# Designing a minibinder against a DUF192 protein

Our target was a DUF192 domain-containing protein from Actinomycetes, possibly a single domain of it.

Target sequence: MPTWPEGPAVLRTEHGDRLELRIATAFRTRSRGLLGLDAPPPGALLLTPASGIHTFGMRFPLDVAYLSRDLRVLAVHTVAPNRLGRPRLRARHVLEAGAGTFAPLGLVRGVRVAVEL

Starting binder: SEEERIRRLAREALERARRARREGRDTPAGQMPDESLDVLRSIADGSLSVEGNPQLAQGVEQFEHVNRQYE

Predicted starting complex, target first:
Amino acid sequence: MPTWPEGPAVLRTEHGDRLELRIATAFRTRSRGLLGLDAPPPGALLLTPASGIHTFGMRFPLDVAYLSRDLRVLAVHTVAPNRLGRPRLRARHVLEAGAGTFAPLGLVRGVRVAVEL
Amino acid sequence: SEEERIRRLAREALERARRARREGRDTPAGQMPDESLDVLRSIADGSLSVEGNPQLAQGVEQFEHVNRQYE
């Protein structure tokens, strides 16, 4: 499974689109996610390792993508605040962003992404 | 154990959510959809482990925190 350092990065799609990324690998940052923000951040947060999500206490809806070990999108959903999401068996990473972020980038089931440091 | 602690908390959270829904409360517990309740139930009865899923464990704890604000 790919591993990355905690901190800033860039997400790249198969089509060459770029998205500002922050990588959360530490227990505390993975647990916190985007909690505490008043508005969606400009980019995305990659939680790794992770396979489930929650949105309790979130102030805005999220786009959530479940990623396989090799960074292929297994599922993508828009999730309202105050929800628990069932973990996905094959997911090893979770990508979170403000709602409406992933559709313009073509992030649908089967698409692969890449992480650039 | 941490797993047992989260399971017990999930049982309490599940009962709170079910009660709040029956009462029609305008709170996160009262408005929890069936899909999220099913996840909470699965944690509570042990069919879904939170080991390796810190987001789920945090979610159960955060549920209690959020709903306390409506008491």
């Amino acid at each position: 499974m790919p591993t990355w350092p905690e901190g800033p990065a860039v997400l790249r799609t198969e089509h060459g689109d770029r998205l500002e990324l922050r990588i959360a690998t530490a227990f505390r940052t993975r647990s916190r996610g985007l909690l505490g923000l008043d508005a969606p951040p400009p980019g995305a947060l990659l939680l790794t390792p992770a396979s489930g999500i929650h949105t309790f206490g979130m102030r805005f809806p999220l786009d959530v993508a479940y990623l396989s070990r090799d960074l292929r999108v297994l599922a993508v959903h828009t999730v309202a605040p105050n929800r628990l999401g069932r973990p996905r068996l094959r997911a090893r990473h979770v990508l979170e962003a403000g709602a409406g972020t992933f559709a313009p980038l073509g992030l649908v089931r089967g698409v692969r992404v890449a992480v650039e440091l | 154990s941490e797993e047992e602690r989260i399971r017990r908390l999930a049982r309490e959270a599940l009962e709170r959510a079910r009660r709040a829904r029956r009462e029609g409360r305008d709170t996160p517990a009262g408005q929890m959809p069936d899909e999220s309740l099913d996840v909470l139930r699965s944690i509570a009865d042990g069919s879904l482990s939170v080991e390796g899923n810190p987001q789920l464990a945090q979610g159960v704890e955060q549920f209690e925190h959020v709903n306390r604000q409506y008491e």

Every structure and every effect on binding described here was computed rather than measured.

## 1. Position 39

We began with V to Y at position 39, which was predicted to be neutral. In the binder's second helix, valine had rested against target L84 and R86, whereas tyrosine met L84 and P87. Gains and losses elsewhere may have cancelled, and the starting design remained the current lead.

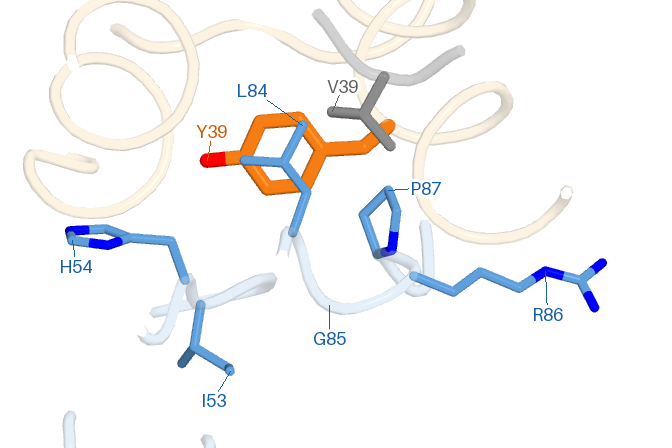
V to Y at position 39 near target L84, R86 and P87, with the old side chain gray, the new one orange and target residues blue. Here and below, any dashes link polar atoms that lie close in one sampled model; a bond that most other predictions lack is treated as absent in the text.

## 2. Positions 32, 56 and 63

Next came M to F at position 32, L to A at 56 and F to V at 63, together predicted to weaken binding. The original residues had covered target F56, L84 and P87. Shrinking two of them may have cost hydrophobic contact, but the variant could not be placed reliably.

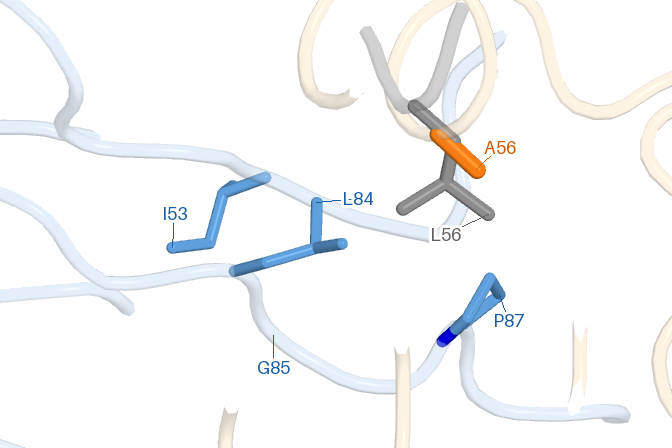
L to A at position 56, beside target L84 and P87.

## 3. Position 55

Q to V at position 55 was expected to leave affinity about the same. This glutamine, in the third helix, had only grazed the target. Valine settled against target G52 and I53 without apparent benefit, so glutamine stayed.

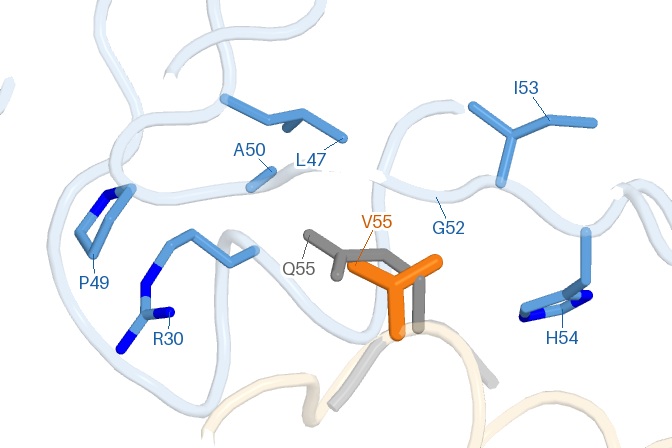
Q to V at position 55, near target G52, I53 and H54.

## 4. Positions 2, 55 and 59

Combining E to P at position 2, Q to S at 55 and G to T at 59 was predicted to diminish binding. The original residues had made little or no target contact, and the variant's placement was uncertain, leaving the loss unexplained.

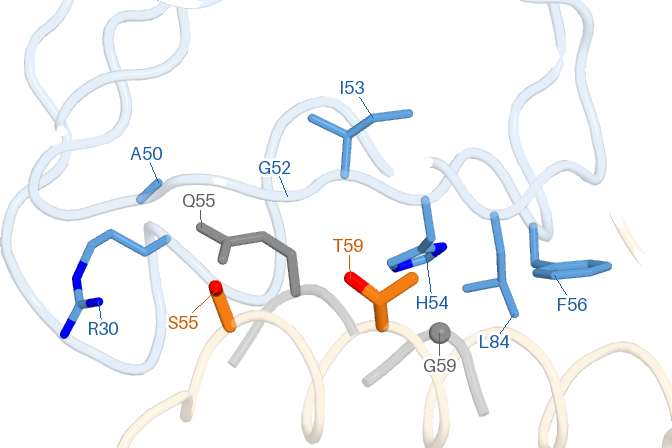
Q to S at position 55 and G to T at 59, overlaid on the earlier pose near target G52, H54 and F56.

## 5. Position 54

P to A at position 54 was predicted to strengthen binding. Near the start of the third helix, proline had touched only target F27, while alanine also reached R30 and S31. Next door, binder Q55 now hydrogen-bonded to the backbone of target R30, S31 and H54. Removing the rigid ring perhaps let the helix sit closer. This became the current lead.

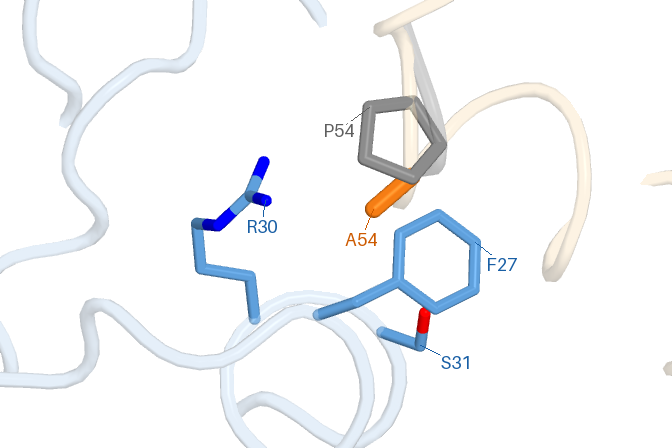
P to A at position 54, with target F27, R30 and S31.

## 6. Positions 28, 33, 35 and 62

This variant carried P to G at position 28, P to M at 33, E to D at 35 and Q to F at 62, and was expected to reduce affinity sharply. The loop prolines had touched target N82 and R83, and binder Q62 had lain against target L35, H54 and F56. Without a dependable pose, we could not single out a cause.

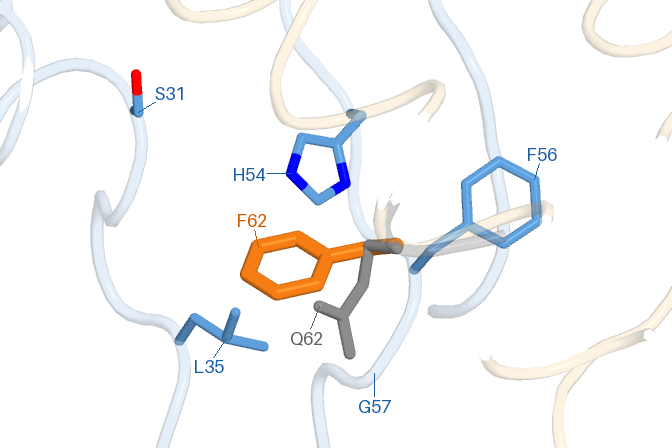
Q to F at position 62, overlaid on the earlier pose near target L35, H54 and F56.

## 7. Position 55

On its own, Q to S at position 55 was predicted to be deleterious. Serine bonded to the backbone of target G52, but gave up glutamine's bonds to R30, S31 and H54 and its contact with L47 and I53. It was probably too short to span the site that glutamine had occupied since the mutation at 54.

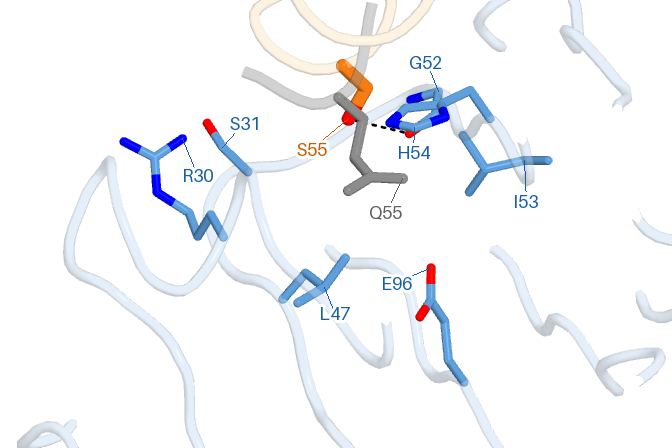
Q to S at position 55, among target R30, S31, G52 and H54.

## 8. Positions 39, 40, 53 and 62

V to A at position 39, L to M at 40, N to S at 53 and Q to N at 62 were jointly predicted to weaken binding greatly. Shorter side chains at 39 and 62 may have withdrawn support from target L84 and F56, though no trustworthy pose emerged to confirm it.

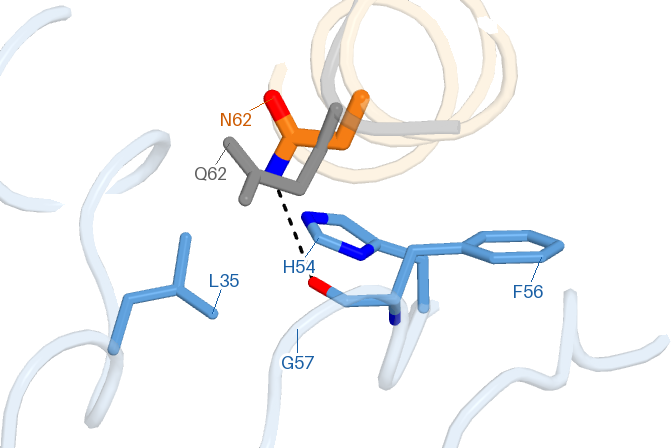
Q to N at position 62, near target L35, H54 and F56.

## 9. Positions 35, 56, 59 and 63

With E to T at position 35, L to K at 56, G to E at 59 and F to D at 63, binding was predicted to diminish severely. The pose was unresolved, but the last three mutations put charges where the lead had faced target F56, L84 and P87. Burying charge against such nonpolar residues is usually costly.

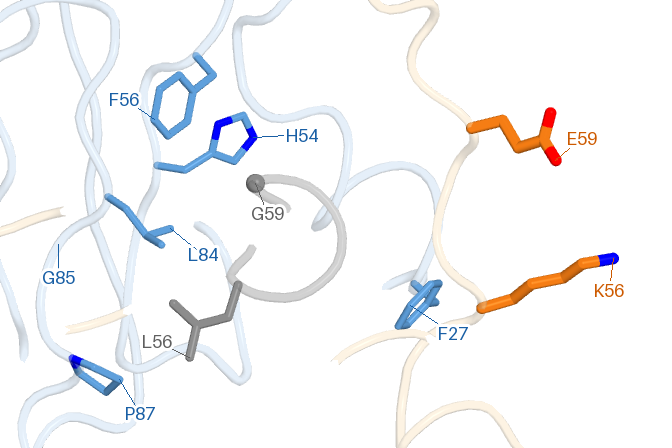
L to K at position 56 and G to E at 59, overlaid on the earlier pose near target F56, L84 and P87.

## 10. Position 63

F to L at position 63 was predicted to boost binding. Leucine kept the contact with target F56, binder V66 joined it, and binder Q58 gained a hydrogen bond to target H54. Although binder Q55 lost its bonds to target R30 and S31, leucine apparently seated the third helix better overall. It entered the current lead.

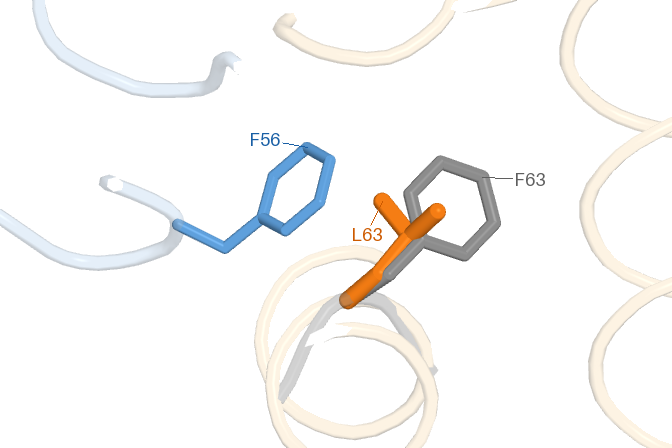
F to L at position 63, beside target F56.

## 11. Position 63

L to V at position 63 was expected to reduce affinity. Valine still touched target F56, but binder Q58 lost hold of target H54. With phenylalanine also predicted to be weaker, the site seemed to prefer leucine's intermediate size.

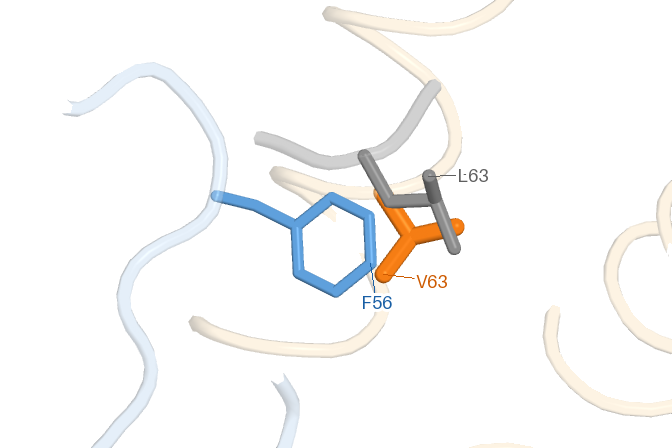
L to V at position 63, beside target F56.

## 12. Positions 40, 58 and 63

The combination of L to A at position 40, Q to E at 58 and L to F at 63 was predicted to be strongly deleterious. Alanine scarcely reached target L84, and glutamate lost both the contact with target S31 and the hydrogen bond to H54. Phenylalanine still met target F56 but reversed an earlier gain, so all three could have contributed.

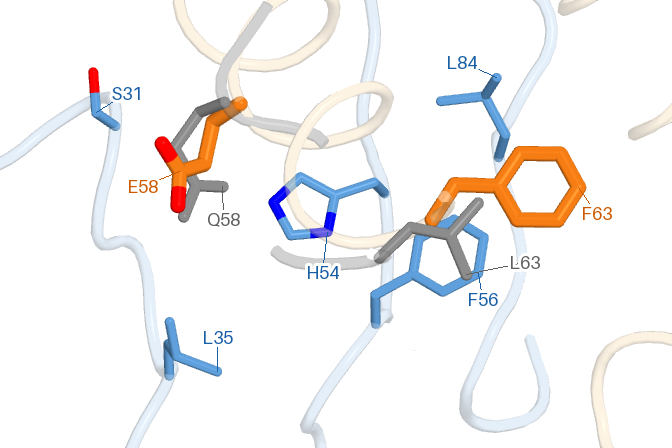
Q to E at position 58 and L to F at 63, near target S31, H54 and F56.

## 13. Positions 27, 33 and 58

T to D at position 27, P to N at 33 and Q to H at 58 were together expected to enhance affinity. Histidine, which can donate and accept hydrogen bonds, kept the bond to target H54 and added one to the backbone of target S31. In the binder's loop, D27 stayed clear of the target, N33 still touched target R83, and Q31 gained bonds to target N82 and R83. Credit could not be divided, and all three entered the current lead.

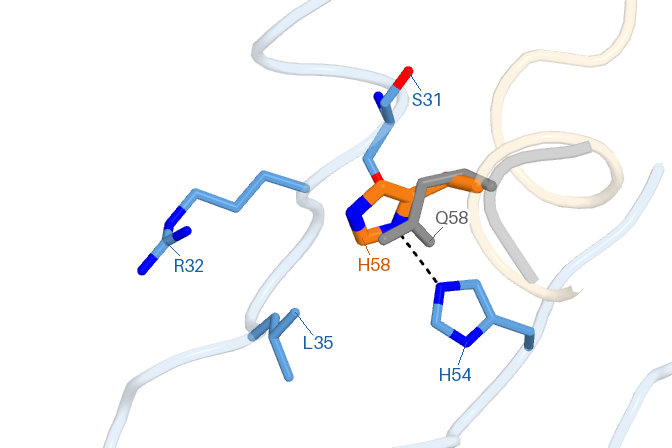
Q to H at position 58, with target S31 and H54.

## 14. Position 31

For Q to V at position 31, the predicted effect was neutral. Valine replaced the hydrogen bond to target N82 with nonpolar contact, while the backbone bond to target R83 survived. The side-chain bond therefore seemed dispensable, but the lead kept glutamine.

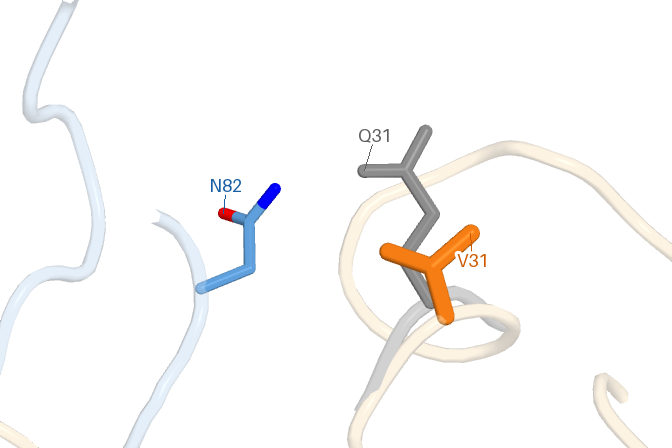
Q to V at position 31, beside target N82.

## 15. Positions 31, 35, 42 and 55

Q to N at position 31, E to F at 35, S to K at 42 and Q to R at 55 were collectively predicted to weaken binding. Arginine formed a salt bridge with target E96, and phenylalanine leaned on target R86. However, lysine brought positive charge near that same R86, asparagine missed target N82, and binder A54 left target R30 and S31. These costs presumably outweighed the gains.

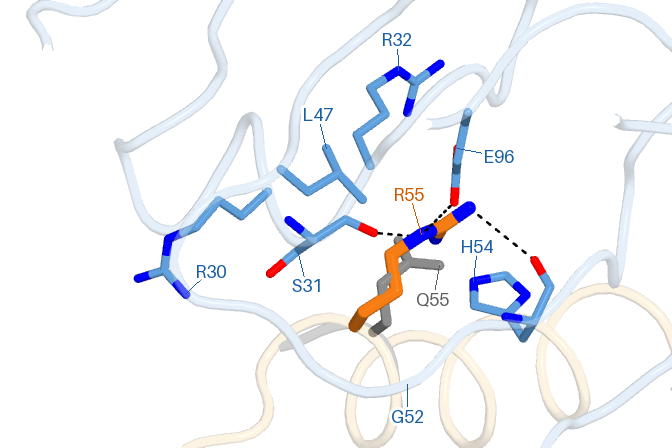
Q to R at position 55, with target S31, H54 and E96.

## 16. Position 39

V to F at position 39 was predicted to diminish binding sharply. The ring kept valine's contacts and added target G85, yet binder L48 lost target P87, and binder A54 lost target R30 and S31. The ring may have shifted this lead's pose. Bulk alone was an incomplete explanation, since tyrosine had been tolerated in the starting design.

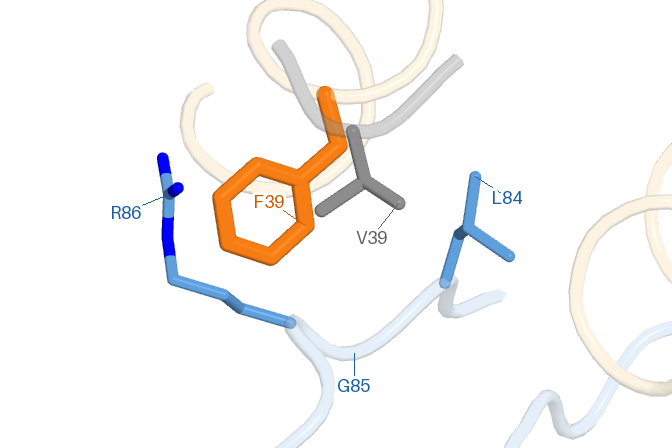
V to F at position 39, against target L84, G85 and R86.

## 17. Positions 6, 38, 53 and 66

Introducing I to M at position 6, D to E at 38, N to D at 53 and V to L at 66 was predicted to be beneficial. The longer leucine reached target F56, which valine had ceased to touch, and binder H58 nestled against target H54. Position 6 stayed off the interface, 53 remained peripheral, and 38 lost its salt bridge to target R86. Leucine was a plausible but unproven source of the gain. All four joined the current lead.

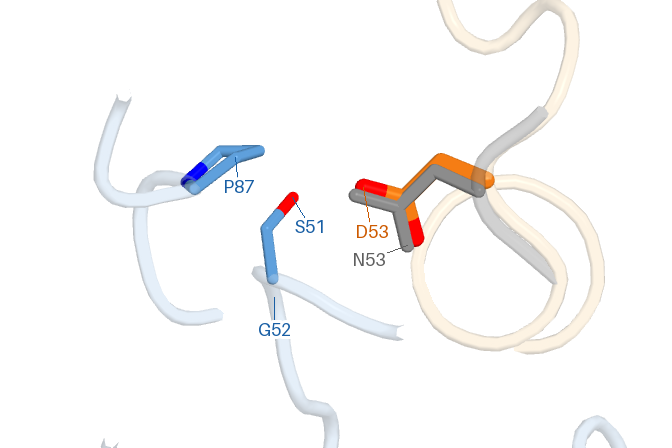
N to D at position 53, near target S51, G52 and P87.

## 18. Positions 31, 32, 35 and 54

Q to S at position 31, M to D at 32, E to D at 35 and A to L at 54 were expected to reduce affinity substantially. Leucine kept alanine's partners, and 35 remained marginal. But D32 abandoned target F56, S31 of the binder traded its bonds to target N82 and R83 for contact with F56, and binder S36 lost packing against target R83 and L84. This suggested a dislodged loop.

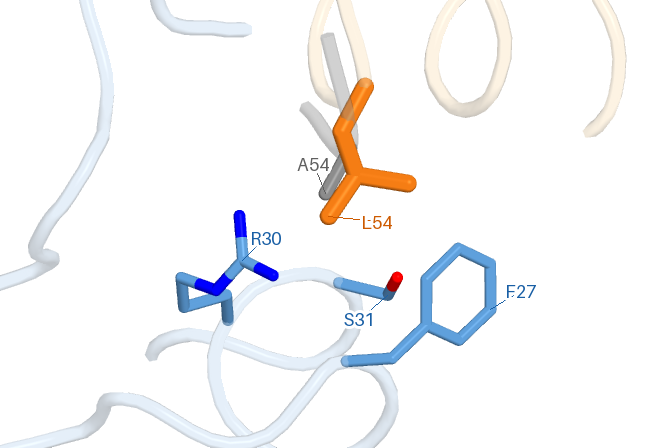
A to L at position 54, with target F27, R30 and S31.

## What this target wants

The best design was variant 17, which combined the mutations from variants 5, 10, 13 and 17. It had a confidently modelled interface and was predicted to bind far better than the start.

Final binder: SEEERMRRLAREALERARRARREGRDDPAGQMNDESLEVLRSIADGSLSVEGDAQLAHGVEQLEHLNRQYE

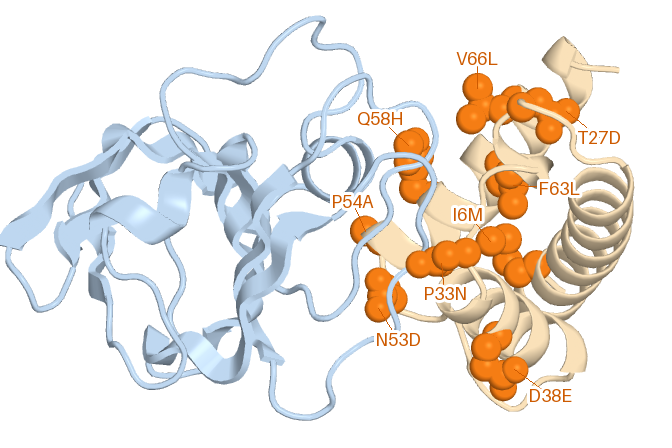
The final complex, with the target pale blue, the binder pale orange and side chains that differ from the start as orange spheres.

The predictions favored nonpolar cover for two target patches. Around target F56 sat binder M32, L63 and L66, with leucine preferred at 63 over both phenylalanine and valine. Along target L84 to P87 lay binder V39, L40, L48 and L56.

Near target R30, S31 and H54, the predictions favored alanine over proline at binder position 54, followed by a long hydrogen-bonding glutamine at 55. Binder H58 and Q62 completed that face, although neither was tested alone. The binder's loop around position 31 and its S36 held target N82 to L84, largely through backbone bonds and close contact.

The predictions argued against serine at 55 and phenylalanine at 39. With less certainty, because the mutations came in groups, they also disfavored shrinking binder L40 or L56, burying charges against the nonpolar patches, and placing positive charge beside target R86.